A proline in one of the target's helices lay at the heart of the binding site, ringed by four side chains of the starting binder. The target was a gene transfer agent family protein from Pseudomonadota, and the binder was an 89-residue minibinder.

Target sequence: MEARHPSRVAIRREVQMASDATTFRTFFGDRERVLKLNPNLAMELERATGTGISTLSKRVFGAQFYYRDLTETIRLGLIGGGETPERAAELIRTYVTDRPLSEVVPLAAGVLSALMLGSKPDEATPDDA

Starting binder sequence: MSLLERAKEYLENPTEENKEKFKKAAKKASLKEKREVVQNLAKFFLKRLKKLKKEKEKAKDDKESEKKVEELEKALFKAYSQILIALVE

Modelled complex:
């Protein structure tokens, strides 16, 4: 008879908590929001911008970005933070499209720097007990 | 002085001295310290930018004053870029 092993359940919980390692929390539009690029969204961003994340980050950080570098980073970040694709597109139209790029750049740079370096671990490493 | 406090100092007063202080601190900083900057830098930058935009509006009828505020905006963006670059080096 197979006994259930507690570590299998704990491993699933730890994987779930680790998914917060690259979140960027910021006020966006009308409220505080969380933006995040999971691996699939990061690869989609690479396809949308035509370059790898490291090069994209340097373009954005160094003020040599294309417009799509900013808008796609933020849009995909909103989706990874929990917005539907339709809602994310609406949020871009409402709060990004007509704004001076000086206000948009920090949002994109925040998402990319959180992806590159991590954000804040949960207040401590999860207990293994 | 925390890395975040050095970043704020550099954004508030973007001199070569504050740039070098930040770069030295960033090379020695732990990943945890860098992550603190990542999570807070955008908010502080936008606060500074909003203040400069208000000053620019006040100065729009005086070319010399408006030019000075525009130079401050350029310096703010350059410092912001230098901070981000130093974090990922």
């Amino acid at each position: 008879m197979e006994a259930r092993h507690p570590s299998r359940v704990a491993i699933r919980r730890e994987v779930q908590m680790a998914s917060d390692a690259t979140t960027f929390r910021t006020f966006f539009g009308d409220r505080e929001r969380v933006l995040k690029l999971n691996p699939n969204l990061a690869m989609e961003l690479e396809r949308a911008t035509g370059t790898g994340i490291s090069t994209l980050s340097k373009r954005v950080f160094g003020a040599q970005f294309y417009y799509r570098d900013l808008t796609e980073t933020i849009r995909l970040g909103l989706i990874g933070g929990g917005e539907t694709p339709e809602r994310a597109a609406e949020l871009i139209r409402t709060y990004v499209t007509d704004r001076p790029l000086s206000e948009v750049v920090p949002l994109a740079a925040g998402v990319l720097s959180a992806l590159m370096l991590g954000s804040k671990p949960d207040e401590a490493t999860p207990d293994d007990a | 002085m925390s890395l975040l406090e050095r970043a704020k100092e550099y954004l508030e007063n973007p001199t070569e001295e504050n740039k070098e202080k930040f770069k030295k601190a960033a090379k020695k900083a732990s990943l945890k310290e860098k992550r603190e900057v990542v999570q807070n830098l955008a908010k502080f930058f936008l606060k500074r930018l909003k203040k400069l935009k208000k000053e620019k509006e006040k100065a729009k009828d005086d070319k010399e004053s408006e030019k000075k505020v525009e130079e401050l905006e350029k310096a703010l963006f350059k410092a912001y870029s230098q901070i981000l670059i130093a974090l990922v080096e």

That proline, target P106, met binder A42, F45 and L46 from helix 3 and Y80 from helix 4. Target S102 and E103 marked one end of the site and L117 the other, with F24 and F61 on the flanks. Every structure and binding effect described here was a computational prediction, not a measurement. Each step made one or two replacements in the running best, initially the starting design, and was compared with it.

## Step 1: A42→V

A42→V enlarged a helix 3 alanine that rested against target P106. The replacement greatly weakened predicted affinity and was dropped. V42 kept P106 and reached target F24, while binder Q39 lost its contact with that ring. The branched side chain may have crowded its neighbour away.

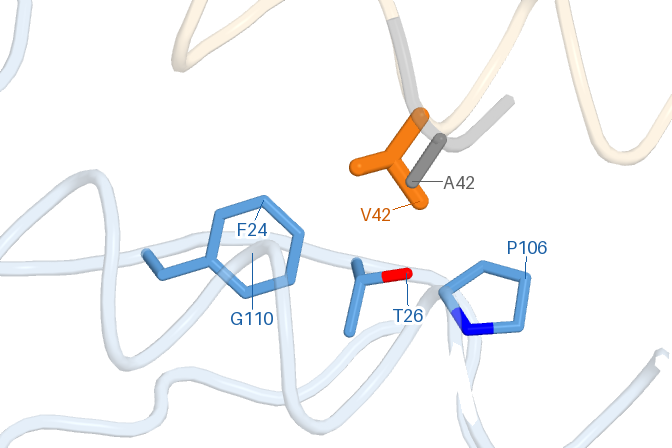
A42→V, with the old side chain gray, the new one orange, and target F24, T26, P106 and G110 blue. These views use one predicted model apiece and draw its polar contacts as dashes; the description keeps to bonds found in a majority of the models.

## Step 2: F77→T

F77→T removed a helix 4 aromatic ring that lay against target S102. When threonine was put there, computed affinity fell sharply. T77 only grazed S102, and binder A42 and Y80 lost target P106 and A109, respectively. A small polar residue probably could not fill the space left by the ring.

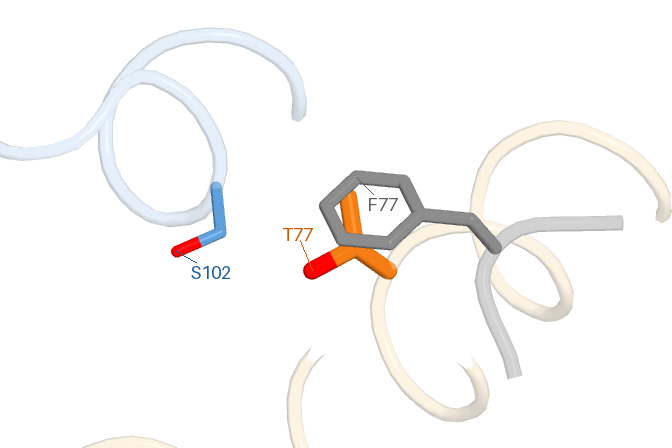
F77→T beside target S102.

## Step 3: R35→K and L49→F

Both replacements were in helix 3. Binder R35 had hydrogen-bonded to the backbone of target L117 and lain along L117, G118 and S119, while binder L49 touched target S102. The pair was predicted to destabilize the complex severely. K35 lost the hydrogen bond and S119, F49 still met S102, and binder Q39 left target F24. Lysine is shorter than arginine and has fewer hydrogen-bond donors, which may have mattered, but neither replacement was tested alone.

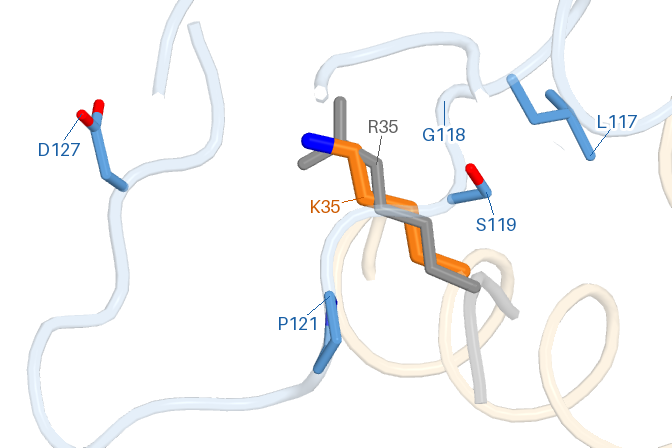
R35→K with target L117, G118, S119, P121 and D127.

## Step 4: L31→V

L31→V shortened a helix 3 leucine that leaned on target L117. With this replacement, the complex was expected to form less readily. V31 scarcely reached L117, binder Q39 lost its hydrogen bond to the backbone of target R25, and binder Y80 lost target A109. Valine was probably too short to maintain the hydrophobic contact at this end.

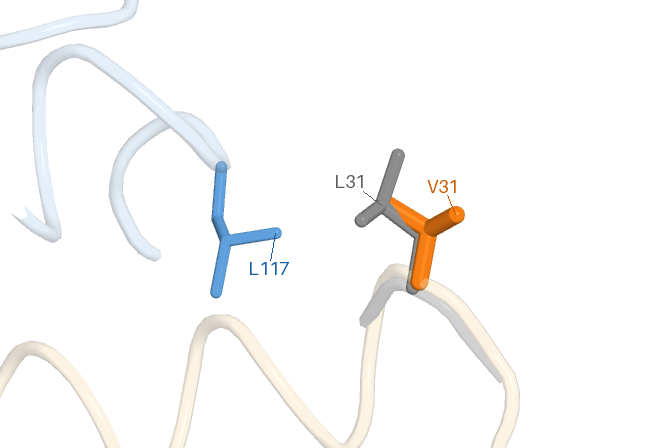
L31→V beside target L117.

## Step 5: F77→Y

F77→Y added a hydroxyl to the helix 4 ring that touched target S102. In this binder, the replacement reduced predicted binding. Y77 met target V105 instead of S102, and binder Y80 lost target A109. Accommodating the hydroxyl may have shifted the ring, suggesting that aromatic character alone was not enough.

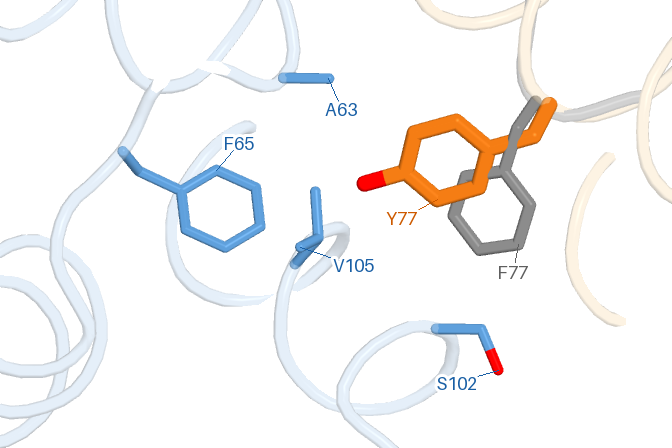
F77→Y among target A63, F65, S102 and V105.

## Step 6: L31→K and L46→M

Two helix 3 leucines were replaced: L31, which touched target L117, and L46, which touched target E103 and P106. In the model, the pair left the binder worse at binding. K31 found no lasting partner, and M46 traded E103 for target L107. Binder Q39 lost target F24 and R25, although binder A42 gained F24 and binder L87 gained L117. The lost contacts apparently outweighed the new ones, but this step could not divide the cost between the replacements.

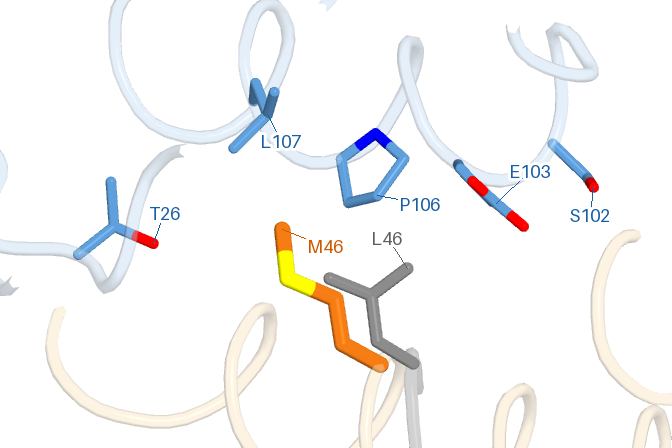
L46→M with target T26, S102, E103, P106 and L107.

## Step 7: Q39→K and L84→Y

Binder Q39, in helix 3, had touched target F24 and hydrogen-bonded to the R25 backbone. Binder L84, in helix 4, had nestled against target F61 and A109. Replacing them with lysine and tyrosine greatly weakened predicted affinity. The variant could not be placed reliably on the target, so no contacts explained the result. Loss of the glutamine amide and crowding by the tyrosine were both plausible causes.

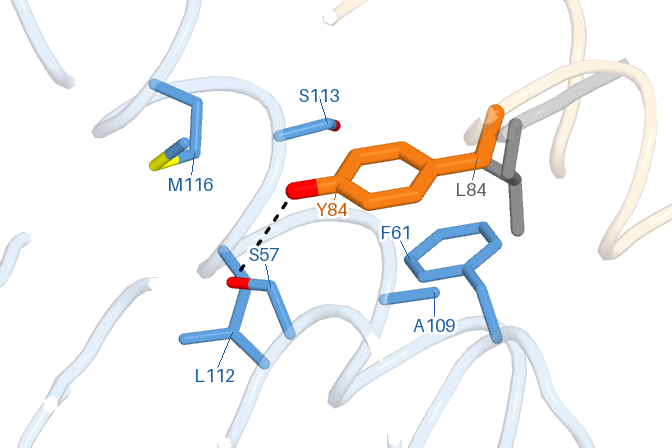
L84→Y with target F61, A109, L112, S113 and M116.

## Step 8: L31→I and F77→L

These replacements altered both ends of the interface, where binder L31 met target L117 and binder F77 met target S102. When both were introduced, computed affinity fell. I31 and L77 each kept the original partner, but binder Q39 lost target F24. The contacts explained little, although side-chain shape may have mattered beyond hydrophobicity.

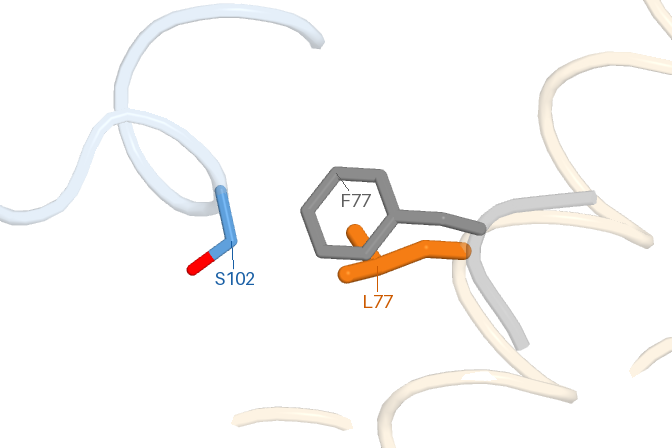
F77→L beside target S102.

## Step 9: L31→K

L31→K, now alone, put a charged side chain where leucine had touched target L117. Its predicted outcome was a less stable complex. K31 made no persistent contact with the target, and other contacts were unchanged. Lysine probably made a poor partner for the nonpolar L117, an effect that could also have accounted for the loss in step 6.

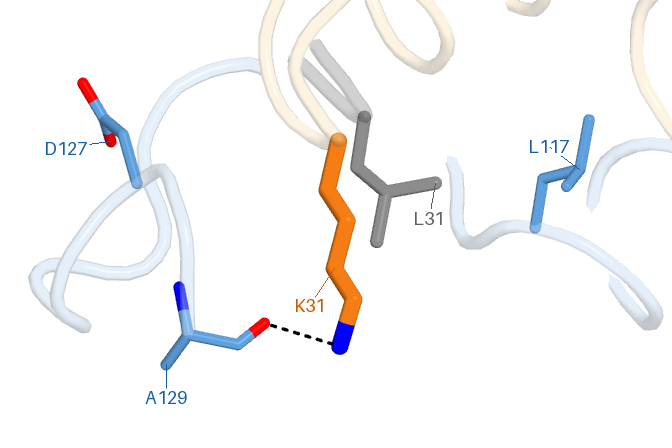
L31→K with target L117, D127 and A129.

## Step 10: R35→K and L46→Y

In helix 3, R35 had hydrogen-bonded to target L117 and followed the chain to S119, while L46 covered target E103 and P106. With lysine and tyrosine in their places, the complex was expected to form less readily. Y46 added a hydrogen bond to the E103 backbone and a contact with target L107, but K35 lost its hydrogen bond and S119. Binder L31, Q39 and A42 also lost target L117, F24 and P106, respectively. The local gain seemingly did not offset loosening along the helix.

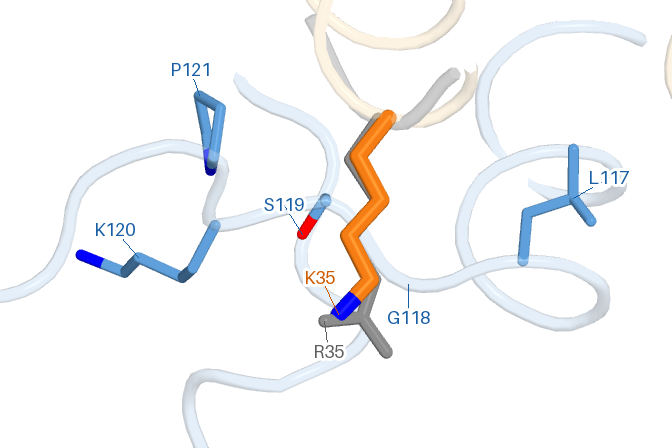
R35→K with target L117, G118, S119, K120 and P121.

## Step 11: L49→I and F77→L

Binder L49 in helix 3 and F77 in helix 4 both bordered target S102. Replacing them with isoleucine and leucine strongly reduced modelled binding. I49 stayed against S102, L77 only brushed it, and binder Y80 lost target A109. Reshaping two neighbours of the same serine may have left this end poorly filled.

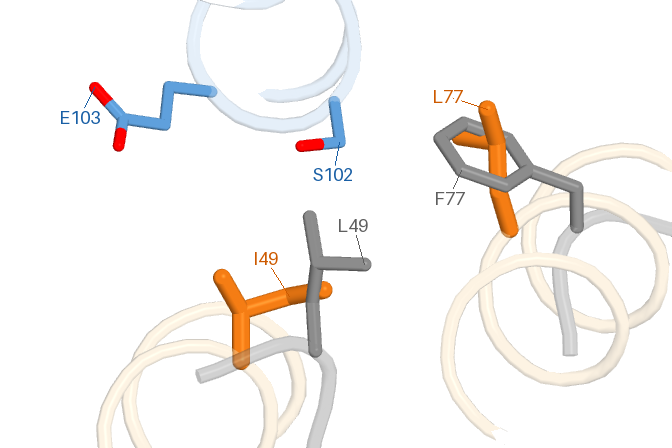
F77→L and L49→I with target S102 and E103.

## Step 12: L84→A

L84→A trimmed the helix 4 leucine that bridged target F61 and A109. In the model, the binder appeared far worse at binding. A84 retained F61 but lost A109, while binder Y80 gained a hydrogen bond to the backbone of target P106. The missing carbons probably left a hydrophobic cavity for which that bond could not compensate.

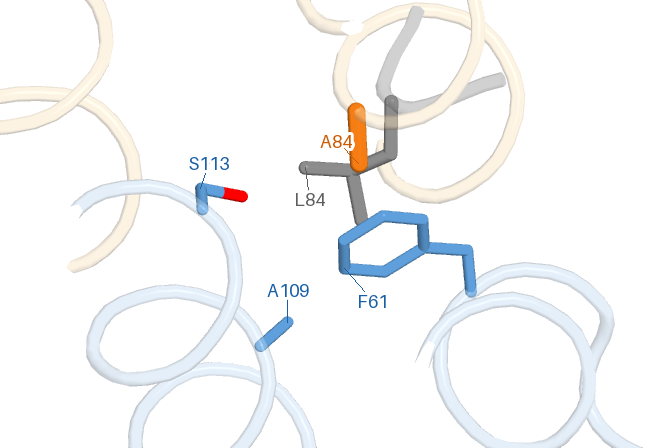
L84→A with target F61, A109 and S113.

## Step 13: L31→I and V38→L

In helix 3, L31 had touched target L117, and V38 had sat against target S113, A114 and L117. The two replacements, though conservative, greatly weakened predicted affinity. I31 kept L117, but L38 lost A114. Binder R35 lost target S119 and binder Q39 lost target F24 and R25, while binder I85 gained target G62. The longer side chain at 38 may have pushed helix 3 outward, although its effect was not isolated.

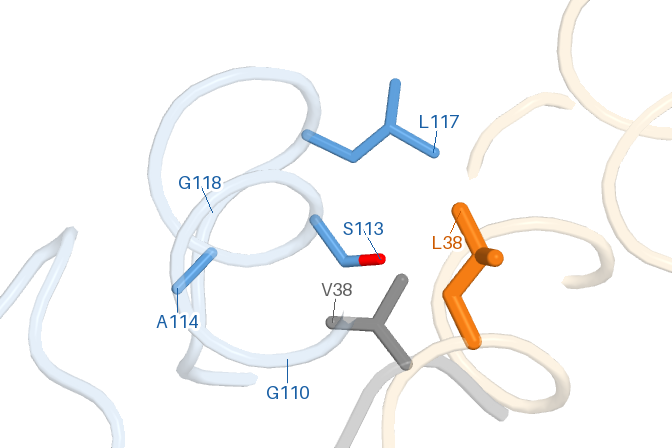
V38→L with target G110, S113, A114, L117 and G118.

## Step 14: Y80→L

Y80→L exchanged a helix 4 tyrosine, which lay against target P106 and A109, for a smaller aliphatic residue. When leucine was put there, computed affinity rose, and the variant replaced the starting design as the running best. L80 made only glancing contact with target V105, while binder K32 gained target P121. The local contacts did not explain the gain, but removing a bulky ring may have let the helices settle more comfortably.

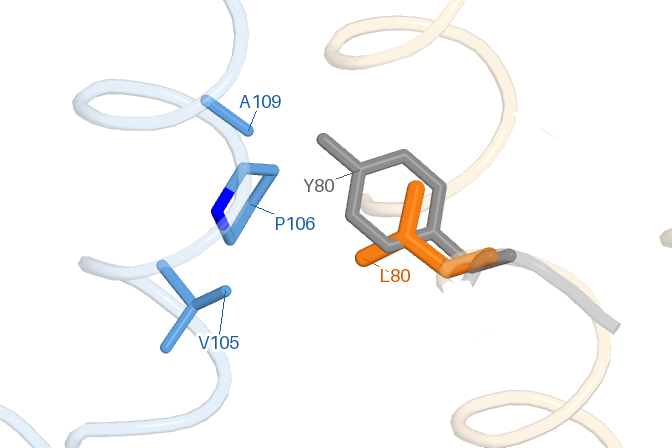
Y80→L with target V105, P106 and A109.

## Step 15: F45→Y and S81→N

Binder F45, in helix 3, had rested on target P106, and binder S81, in helix 4, had hydrogen-bonded to the backbone of target F61. The pair of replacements was predicted to stabilize the complex, and both were carried forward alongside L80. Y45 kept P106, reached target S102 and hydrogen-bonded to its backbone, and binder F77 also closed on S102. N81 gave up the F61 bond and only skimmed target V60, F61 and A63. The tyrosine hydroxyl offered a plausible explanation, but neither replacement could be credited separately.

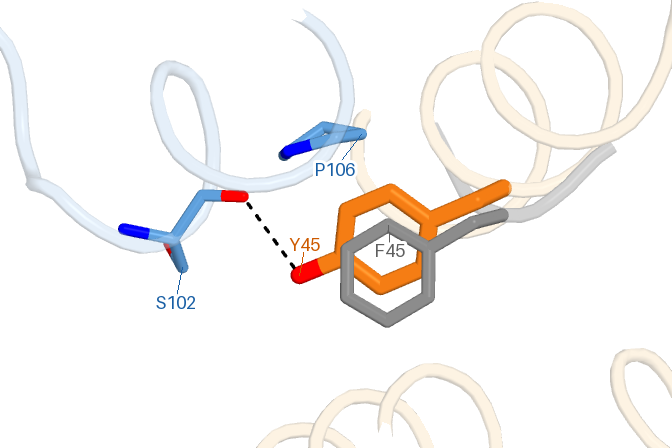
F45→Y with target S102 and P106.

## Step 16: A42→V and F77→L

In the new running best, binder A42 touched target P106, and binder F77 touched target S102 and V105. In the model, valine and leucine at these positions left the binder worse at binding, and neither was kept. V42 again reached target F24, while L77 lost S102. Binder Q39 lost F24 and a hydrogen bond to the target T23 backbone. Binder L31 lost target L117, whereas binder V38 gained target L117 and S119. The pattern suggested the crowding inferred in step 1, together with thinner coverage of S102.

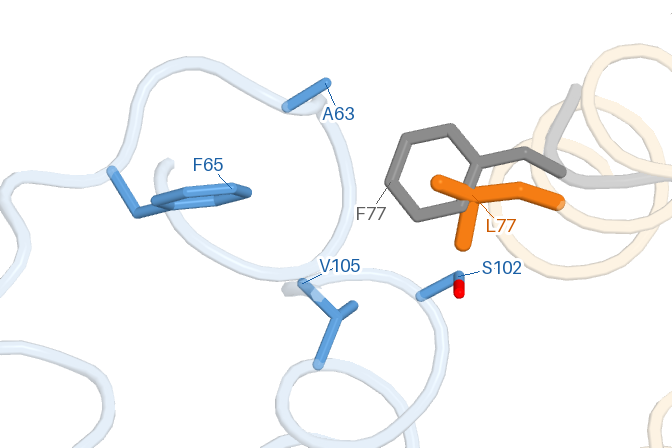
F77→L among target A63, F65, S102 and V105.

## Step 17: L80→Y

L80→Y restored the original tyrosine in place of a leucine that by now touched target P106. The reversal greatly weakened predicted affinity, so leucine stayed. Y80 met both P106 and target A109, with no changes elsewhere. Broader contact was therefore no guide to the outcome. As in step 14, the ring's bulk or its hydroxyl may have carried a cost, here even with Y45 and N81 present.

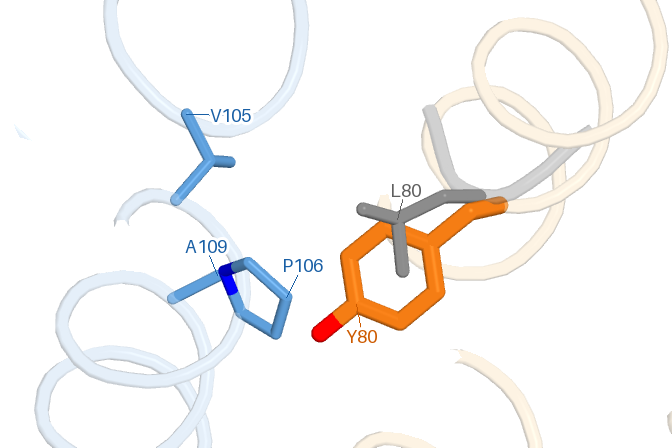
L80→Y with target V105, P106 and A109.

## Step 18: R35→Y and Q39→W

Aromatic residues replaced two polar ones in helix 3. R35 had hydrogen-bonded to the target backbone at L117 and K120, and Q39 had done so at T23 and R25 while touching F24. With both replacements, the complex was expected to form far less readily, and the running best was retained. No dependable binding geometry emerged, leaving the new contacts unknown. Large, rigid rings probably could not reproduce the hydrogen bonds of these flexible side chains.

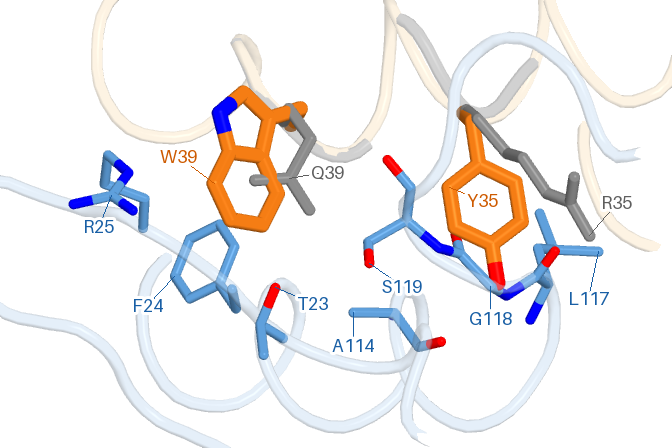
R35→Y and Q39→W, laid onto the earlier design's pose, with target T23, F24, R25, A114, L117, G118 and S119.

## The final design and the target's preferences

The best design overall came from step 15 and carried F45→Y, Y80→L and S81→N. It was predicted to bind far better than the starting design, and its interface was modelled with confidence.

Final binder sequence: MSLLERAKEYLENPTEENKEKFKKAAKKASLKEKREVVQNLAKFYLKRLKKLKKEKEKAKDDKESEKKVEELEKALFKALNQILIALVE

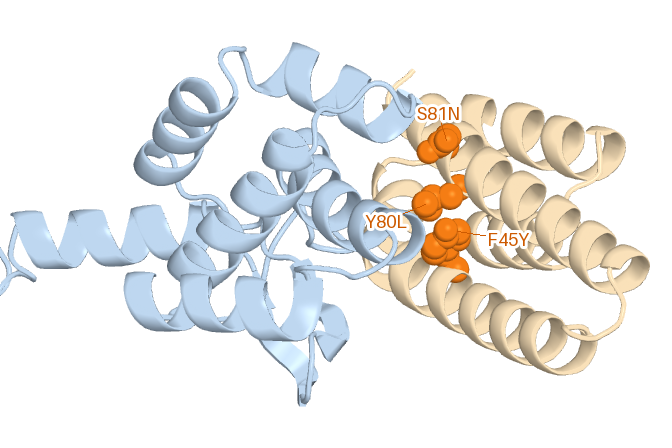
The final complex, with the target pale blue, the binder pale orange, and the side chains from F45→Y, Y80→L and S81→N as orange spheres.

The predictions favored a closely fitted, largely hydrophobic face. Around target P106, this meant a small alanine at binder position 42, leucine rather than tyrosine at 80, and a tyrosine at 45 that could also bond to the target S102 backbone, though Y45 was tested only with N81. Single replacements supported binder F77 against target S102 and V105, binder L84 against target F61 and A109, and binder L31 against target L117. Binder V38, L46 and L49 completed this face but were varied only in pairs.

The favored designs also kept long polar side chains that bonded to exposed target backbone: arginine at binder 35 for L117 and K120, and glutamine at binder 39 for T23 and R25, again on evidence from paired replacements. The changes to avoid, according to the predictions, were added bulk at 42 or 80, a small residue at 77 or 84, a hydroxyl on the ring at 77, and a shorter or charged side chain at 31.